Client: The target is glycogen/starch/alpha-glucan phosphorylase from Pantoea, represented by this sequence: MKYDNDNEIRALVGAVVSDLIKAGEPVHFHDITDALFRLSEETRDSRLKSLCQEAIAFFTRKMH

The starting antibody Fv, numbered sequentially along each chain, is: VH: QVQLVQSGAEVKKPGASVKVSCKASGYTFTSYPIHWVRQAPGQGLEWMGYIDPRYDHTKYNEKFKGKATMTSDTSASTAYMELSSLRSDDTAVYYCARGDWDVLLSFAYWGQGTTVTVSS VL: DIVMTQSPSTLSASVGDRVTITCKASQSVIDLLAWYQQKPGKAPKLLISDADNLQSGVPSRFSGSGSGTEFTLTISSLQPDDFATYFCQQVLQRPLTFGQGTKLEIK

Co-folded model of the target and the binder:
Amino acid sequence: MKYDNDNEIRALVGAVVSDLIKAGEPVHFHDITDALFRLSEETRDSRLKSLCQEAIAFFTRKMH
Amino acid sequence: QVQLVQSGAEVKKPGASVKVSCKASGYTFTSYPIHWVRQAPGQGLEWMGYIDPRYDHTKYNEKFKGKATMTSDTSASTAYMELSSLRSDDTAVYYCARGDWDVLLSFAYWGQGTTVTVSS
Amino acid sequence: DIVMTQSPSTLSASVGDRVTITCKASQSVIDLLAWYQQKPGKAPKLLISDADNLQSGVPSRFSGSGSGTEFTLTISSLQPDDFATYFCQQVLQRPLTFGQGTKLEIK
């Protein structure tokens, strides 16, 4: 399950980065994680909440 | 090297307020949020919230909403936390802390702590 | 809020012992768990991020393991400098929460 989400995680991170780039500001790594946190906190869709949390964990581990 | 240097110890009476500072150096101040962490005497650590100095954006632990106000001054590379309506159970050491680019969510850098004592 | 529970609360051990401290989360935190060391009068020091990622400058006798809800910090051969209090912290969900701490006392 967790590893089967890889394409969905990449798509989610890509969407978040695209929205941040549209704002015209430089995108720092913590901006990405903060956006994912906010989305996970605001959504009522439990699937999206879990995907955001998986994306945060995936992104943070890949920084190593 | 990244440094976070906090203001000195404070002794306050109940009902007063206090403003703790955290001066950052060794990096671009607006590139990272500053978190605040409390430790009451002999107790564990509590996350209070953060400020993102780039956007002046804050997130508070609900426990501290209305008690703590987090601000920053980017020209001085300094974050602040003000505690209002002080009570004796606000006596604690208050830390500022920051992540790193490769440990984004964990606190790699800490200020030295500011002791706030609230007594009659 | 995710509650982090450490055990034991106090641990007495001798120099050279292998010690293990555990941290349980009230729900899965995946691997988003940090370990800190704190000596009296000083700020916490980050030892391990992401459950098992040893920080630069931390002695190799420290290691972390676990995922989901159960995590361990291991010191393979206890040294006098390791007398301190240890905290775990989950960083998956805000509010970020710490365990209550484990005081490691050297016999």

Consultant: The structures and binding effects here are all model predictions, so experiments might show something different.

Client: Does VH p.Tyr32His + VH p.Arg54Ile hurt or help binding?

Consultant: It is predicted to hurt badly, leaving no reliable pose. In CDR-H2, VH Arg54 forms salt bridges with target Glu25 and Asp31 and hydrogen bonds with His28 and the Pro26 backbone. An isoleucine side chain can do none of that. VH Tyr32 only grazes target His30, but its mutation may share the blame. The starting design remains the parent, the best so far.

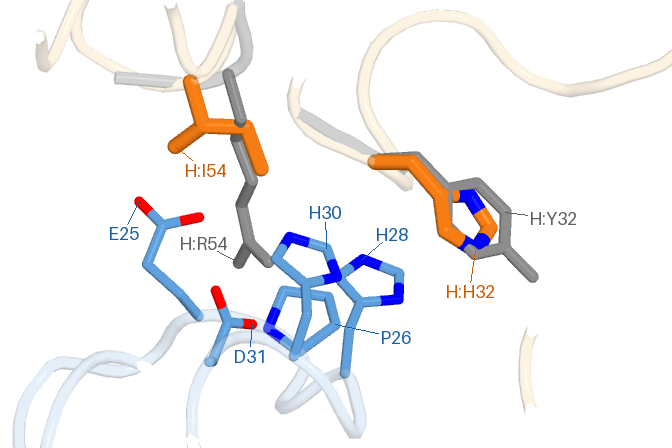
VH p.Arg54Ile + VH p.Tyr32His overlaid on the parent's pose near target Glu25, His28, His30 and Asp31, with old side chains gray, new ones orange and target residues blue. Only one of the repeated predictions is pictured each time, with dashes for its possible hydrogen bonds; the text follows the consensus of the predictions, so the two can differ.

Client: Where does VL p.Ile30Leu + VL p.Arg94Asp land relative to the parent?

Consultant: Far below it in the predictions, with no dependable pose. VL Arg94, in CDR-L3, pairs with target Asp34 and Glu41 and lies against Phe37, so aspartate there probably meets repulsion. Leucine at VL 30 also reshapes a side chain that rests on target Glu54 and Ala57.

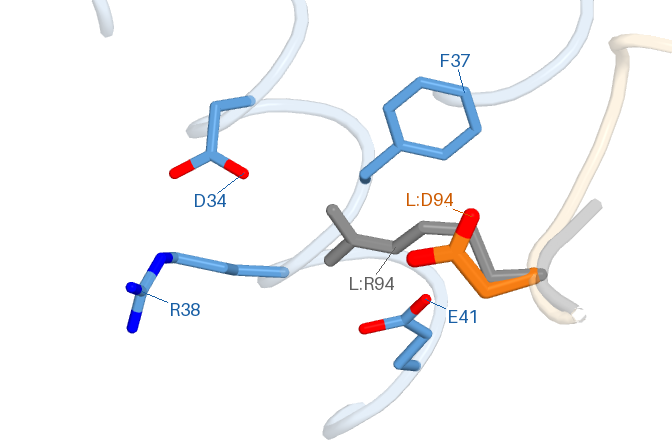
VL p.Arg94Asp overlaid on the parent's pose beside target Asp34, Phe37 and Glu41.

Client: Is VH p.Arg54Lys + VL p.Arg94Phe a weaker or stronger partner for the target?

Consultant: Much weaker, the model suggests, and its placement is uncertain. Lysine keeps the charge at VH 54 but offers fewer hydrogen bonds than arginine. Phenylalanine at VL 94 might still meet target Phe37, but cannot form salt bridges with Asp34 and Glu41.

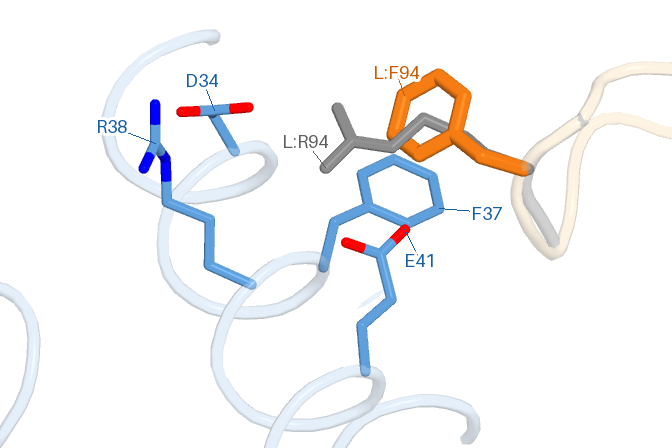
VL p.Arg94Phe overlaid on the parent's pose beside target Asp34, Phe37 and Glu41.

Client: What does VH p.Tyr32Ile + VH p.Asp52His + VL p.Gln93Thr do to binding?

Consultant: It sharply weakens predicted binding, and no clear pose emerges. Replacing VH Asp52 removes a like charge near target Asp31, but histidine is bulkier, and threonine may be too short to keep the hydrogen bond from VL Gln93 to target Gln53. VH 32 also loses its ring, and these effects cannot be separated.

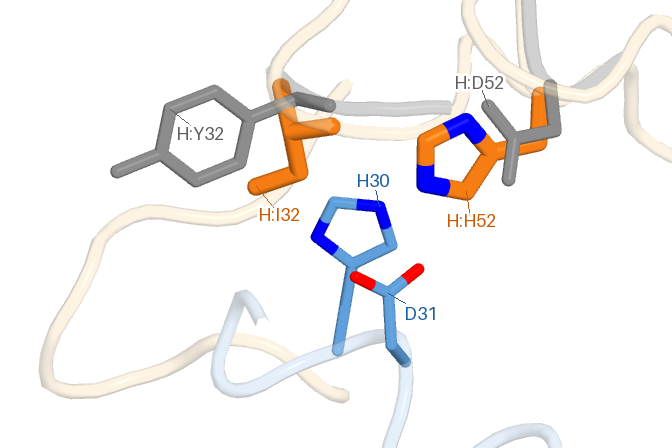
VH p.Asp52His + VH p.Tyr32Ile overlaid on the parent's pose near target His30 and Asp31.

Client: Would VH p.Tyr32His + VL p.Asp52Ser bind any differently from the parent?

Consultant: Yes, far more weakly by prediction, without a trustworthy pose. Serine gives up the charge that pairs VL Asp52 with target Arg61. The faint contact of VH Tyr32 with target His30 explains little, though the tyrosine might support the shape of CDR-H1.

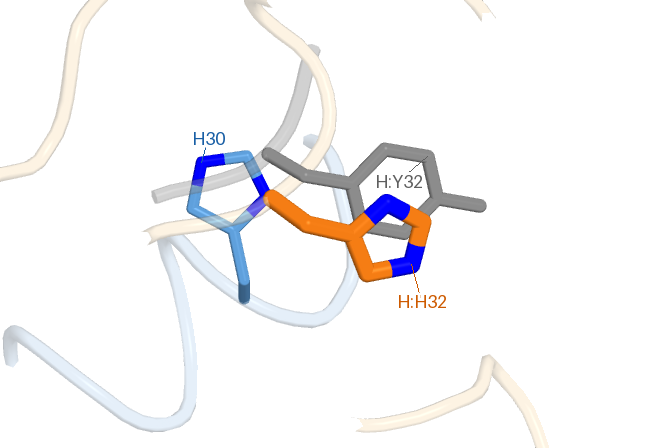
VH p.Tyr32His beside target His30.

Client: Does VH p.His57Tyr + VL p.Arg94Phe help or hurt?

Consultant: It hurts greatly in the model, which cannot place the binder with confidence. VH His57 only brushes target Asp34 and Arg38, so losing the two salt bridges of VL Arg94 seems the likelier cause, although a larger ring at VH 57 could contribute.

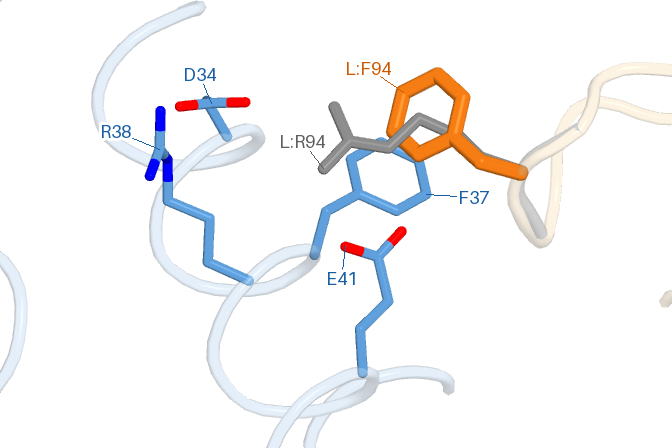
VL p.Arg94Phe superimposed on the parent's pose near target Asp34, Phe37, Arg38 and Glu41.

Client: Where does VH p.Asp52Asn + VL p.Asp50Gly stand against the parent?

Consultant: Above it in predicted binding, so it becomes the parent. VH Asn52 is about the size of aspartate but neutral, which removes the like charge beside target Asp31, and it hydrogen-bonds to His30. VL Gly50 keeps a backbone hydrogen bond with target Arg61 but gives up His64, which VH Trp101 now leans on. Relief of repulsion is a plausible reason, though neither mutation is tested alone.

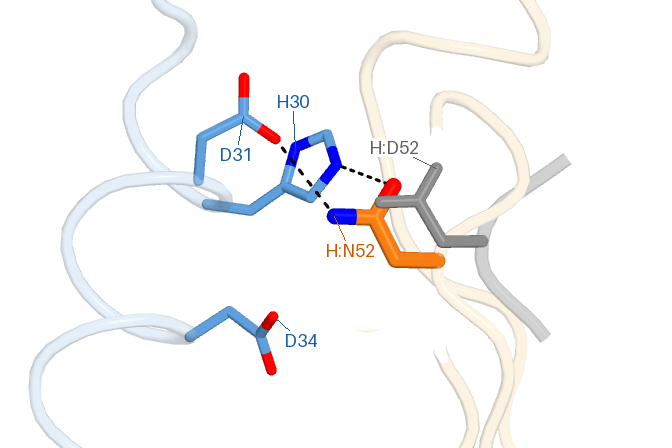
VH p.Asp52Asn among target His30, Asp31 and Asp34.

Client: Does VH p.Tyr32Leu + VH p.Pro33Lys + VH p.Trp101Tyr make a weaker or stronger partner?

Consultant: A far weaker one, it appears from the model, with no settled pose. VH Trp101, in CDR-H3, covers target Phe29, Met63 and His64, and tyrosine offers less surface. VH Pro33 sits against target His30, where a flexible, charged lysine may fit poorly. VH Tyr32 is replaced too, so the cause stays open.

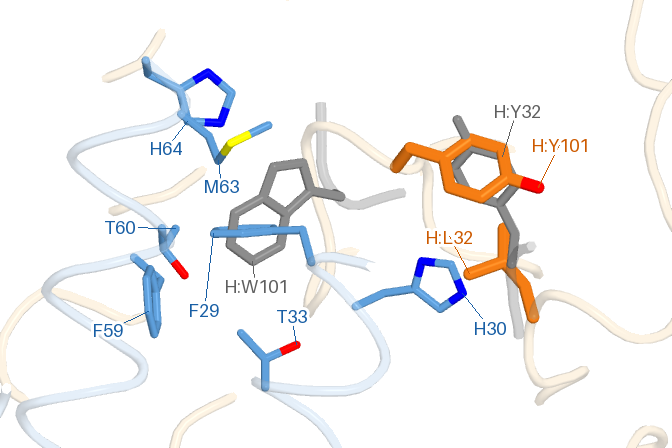
VH p.Trp101Tyr + VH p.Tyr32Leu with target Phe29, His30, Met63 and His64.

Client: What effect does VH p.Asp102Glu + VL p.Gly50Glu have?

Consultant: It weakens computed binding. VH Glu102 keeps the backbone hydrogen bond to target His64, while VL Glu50 trades the bond to target Arg61 for contacts with Thr60 and His64. The long glutamate may crowd its neighbours, since VH Trp101 stops resting on target His64 and VH Leu104 leaves target Thr60. VH Asn52 also loses its bond to target His30.

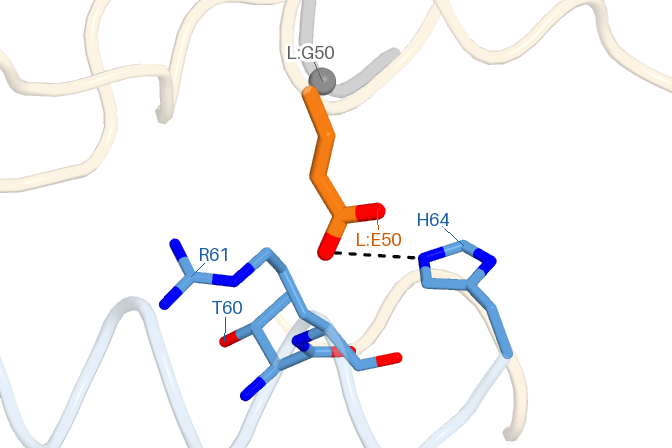
VL p.Gly50Glu near target Thr60, Arg61 and His64.

Client: Would VH p.Pro33Val + VL p.Asn53Arg change how well the antibody binds?

Consultant: Yes, it is expected to bind more weakly. Valine at VH 33 meets target His30 as proline does, and VL 53 merely goes from skimming target Arg61 to skimming His64. The contacts do not explain the drop; proline's rigidity may matter to the loop.

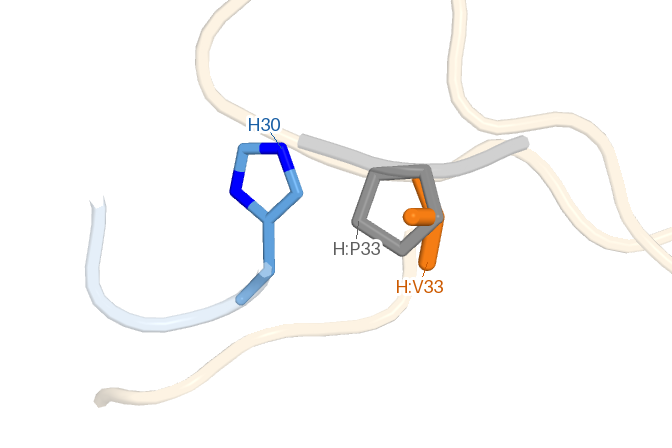
VH p.Pro33Val beside target His30.

Client: Does VH p.Asn52Gln + VL p.Leu92Ser hurt or help?

Consultant: It hurts, according to the prediction. Glutamine is one carbon longer than VH Asn52 and loses the hydrogen bond to target His30. The small serine at VL 92 hardly reaches target Gln53, where leucine makes close contact. Side-chain length may matter at either site.

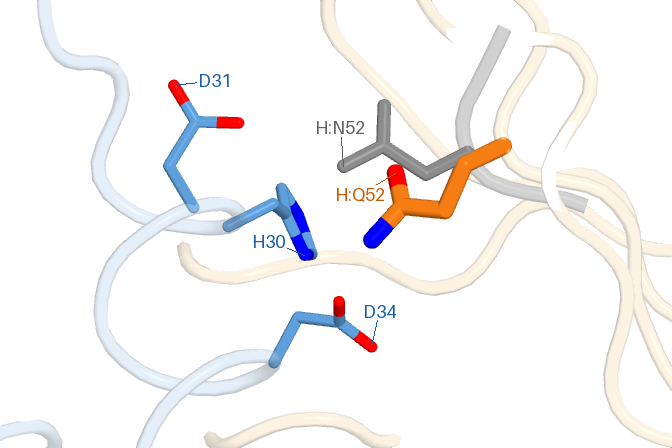
VH p.Asn52Gln among target His30, Asp31 and Asp34.

Client: Where does VH p.Tyr55Arg + VL p.Leu92Ile land relative to the parent?

Consultant: Above it, as modelled, and both mutations carry forward. VH Arg55 keeps tyrosine's packing against target Asp31 and adds a salt bridge to it, which suits this acidic patch. VL Ile92 stays on target Gln53 and also reaches the hydrophobic Ile56. Either or both could account for the gain.

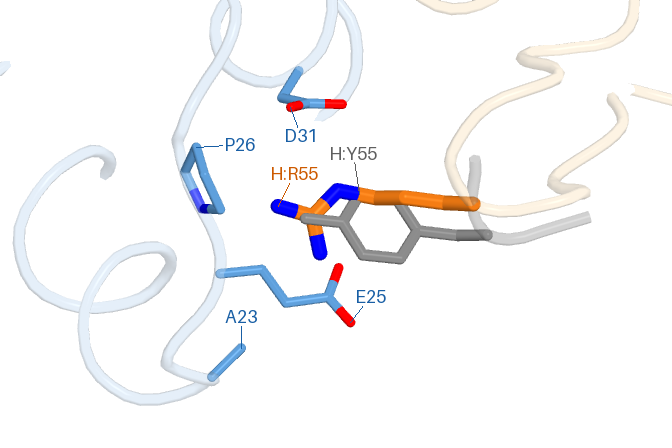
VH p.Tyr55Arg near target Glu25, Pro26 and Asp31.

Client: Is VL p.Ile30Thr + VL p.Ile92Phe a stronger or weaker partner?

Consultant: Weaker, the prediction suggests. VL Ile30 spans target Gln53, Glu54 and Ala57, whereas the smaller, polar threonine only grazes Ala57. VL Phe92 retains target Gln53 but loses Ile56. This stretch of helix seems to suit medium-sized aliphatic side chains.

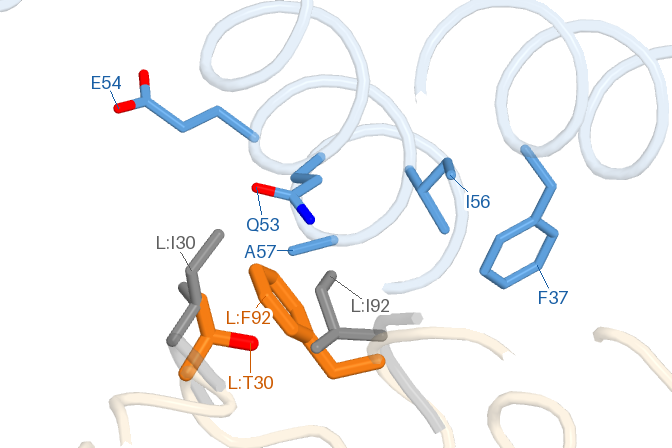
VL p.Ile92Phe + VL p.Ile30Thr with target Gln53, Glu54, Ile56 and Ala57.

Client: What does VL p.Asp52Glu + VL p.Arg94Met do to binding?

Consultant: It greatly weakens modelled binding. VL Met94 still lies against target Phe37, but the salt bridges to Asp34 and Glu41 are gone. VL Asp52 has only a marginal contact with target Arg61 in this parent, and glutamate has no lasting one. That points to the charge at VL 94 as the main loss, with packing alone apparently insufficient.

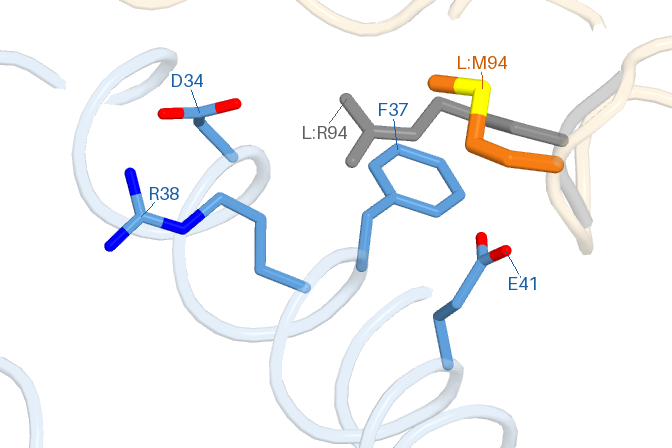
VL p.Arg94Met beside target Asp34, Phe37 and Glu41.

Client: Would VH p.Trp101Pro + VH p.Leu104Ile bind any differently from the parent?

Consultant: Yes, much more weakly in the model. Here VH Trp101 covers target Phe29, Thr60 and Met63, while proline scarcely reaches Phe29 and may bend CDR-H3. VH Ile104 keeps target Thr60 and His64 but loses Arg61. The salt bridge from VH Arg55 to target Asp31 also disappears, suggesting a disturbance beyond this loop.

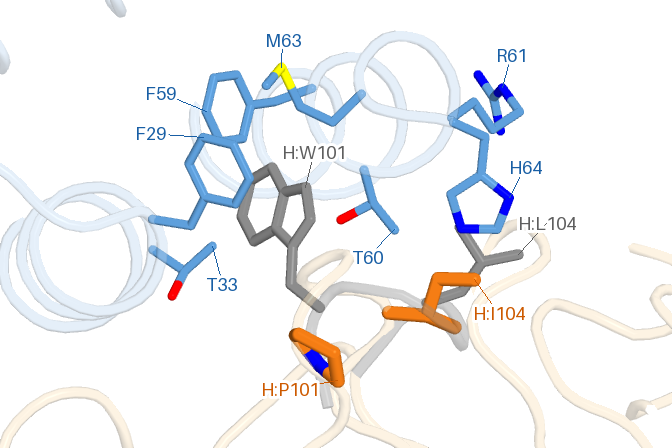
VH p.Trp101Pro + VH p.Leu104Ile with target Phe29, Thr60, Arg61, Met63 and His64.

Client: Does VH p.Tyr50Lys + VL p.Gly50Asp + VL p.Leu96Phe hurt or help?

Consultant: It is predicted to help, and this variant becomes the parent. VH Lys50 replaces a hydrogen bond to target Asp34 with a salt bridge. VL Phe96 reaches target Phe37, whereas leucine has no stable contact. VL Asp50, the starting residue again, packs against and hydrogen-bonds to target His64 in place of glycine's bond to Arg61. Some contacts go, including VH Asn52 with target His30, and no single mutation can take the credit.

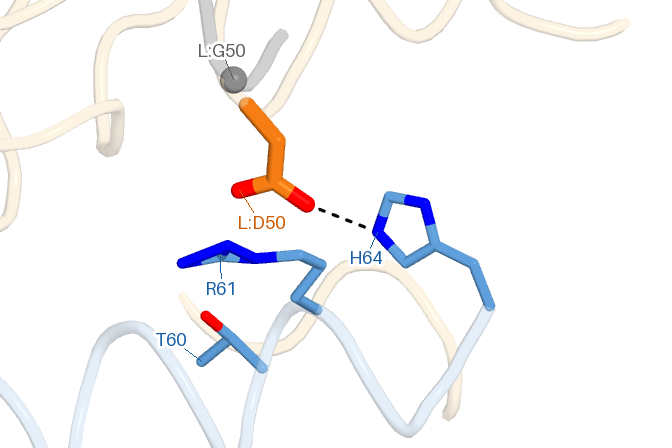
VL p.Gly50Asp near target Thr60, Arg61 and His64.

Client: Where does VH p.Pro33His + VH p.Lys59His rank against the parent?

Consultant: Below it, by prediction. VH His33 keeps proline's contact with target His30, but VH His59, shorter than lysine and mostly neutral, loses the salt bridge to target Glu41. That is a likely cost, although giving up the proline may also count.

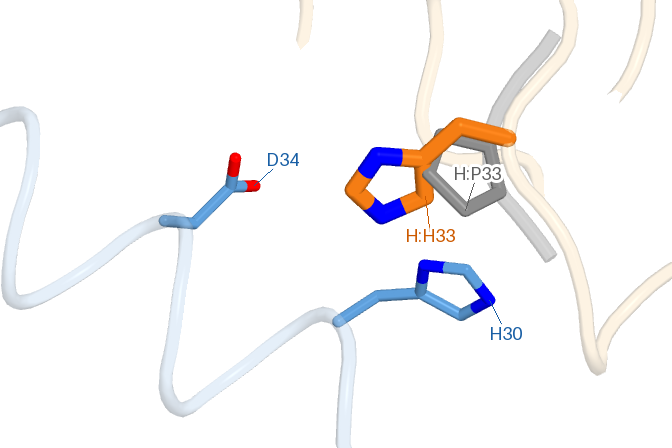
VH p.Pro33His beside target His30 and Asp34.

Client: Is VH p.Lys50Val + VL p.Asp50Ile + VL p.Phe96Leu a weaker or stronger partner?

Consultant: Weaker, it appears from the model. VH Val50 loses the salt bridge to target Asp34, and VL Leu96 falls short of target Phe37. VL Ile50 rests on target Arg61 and His64, exchanging the His64 hydrogen bond for a backbone one to Arg61. Those contacts, and new ones from VH Arg54 and VH His57, seemingly do not compensate.

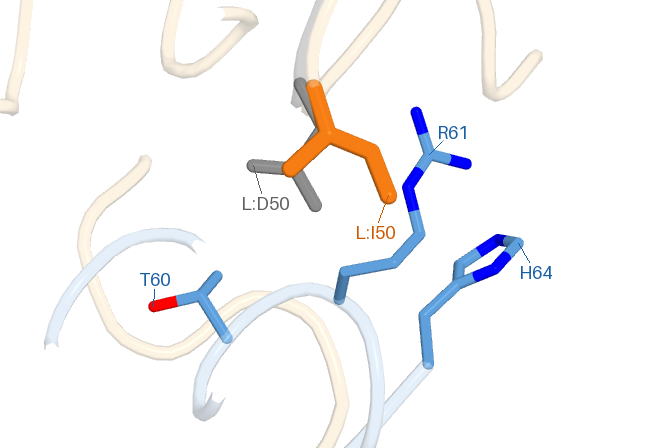
VL p.Asp50Ile near target Thr60, Arg61 and His64.

Client: Which design is best overall?

Consultant: The one carrying VH p.Tyr50Lys + VH p.Asp52Asn + VH p.Tyr55Arg + VL p.Leu92Ile + VL p.Leu96Phe. It is predicted to bind far better than the start, with a confidently modelled interface. Its sequence is: VH: QVQLVQSGAEVKKPGASVKVSCKASGYTFTSYPIHWVRQAPGQGLEWMGKINPRRDHTKYNEKFKGKATMTSDTSASTAYMELSSLRSDDTAVYYCARGDWDVLLSFAYWGQGTTVTVSS VL: DIVMTQSPSTLSASVGDRVTITCKASQSVIDLLAWYQQKPGKAPKLLISDADNLQSGVPSRFSGSGSGTEFTLTISSLQPDDFATYFCQQVIQRPFTFGQGTKLEIK

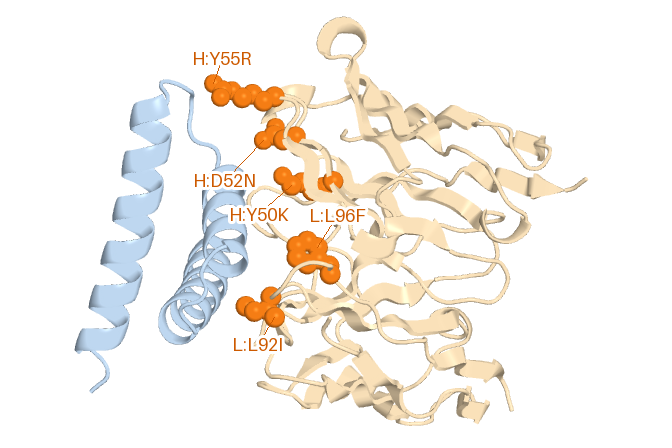
The whole final complex, with the target pale blue, the binder pale orange and side chains that differ from the start as orange spheres.

Client: What does this target want from a binder?

Consultant: The predictions favor positive charge facing its acidic residues: VL Arg94 at target Asp34 and Glu41, VH Lys50 at Asp34, VH Lys59 at Glu41, and VH Arg55 at Asp31 or, in the best design, Glu25. Nearby, they favor a small, neutral asparagine at VH 52.

They also favor hydrophobic cover: VH Trp101 and VH Leu104 over the patch of target Phe29, Phe59 and Met63, VH Leu105 and VL Phe96 on target Phe37, and isoleucines at VL 30 and VL 92 along the helix around target Gln53. Acidic side chains fit toward the end of the target sequence, where VL Asp31 meets target Arg61 and VL Asp50 meets target His64.

Because the mutations come in groups, each preference is an inference. With that caution, the predictions argue against removing the charge at VL 94, shrinking VH Trp101, or replacing VH Tyr32, VH Pro33 or VH Arg54, since every variant that does so falls below its parent.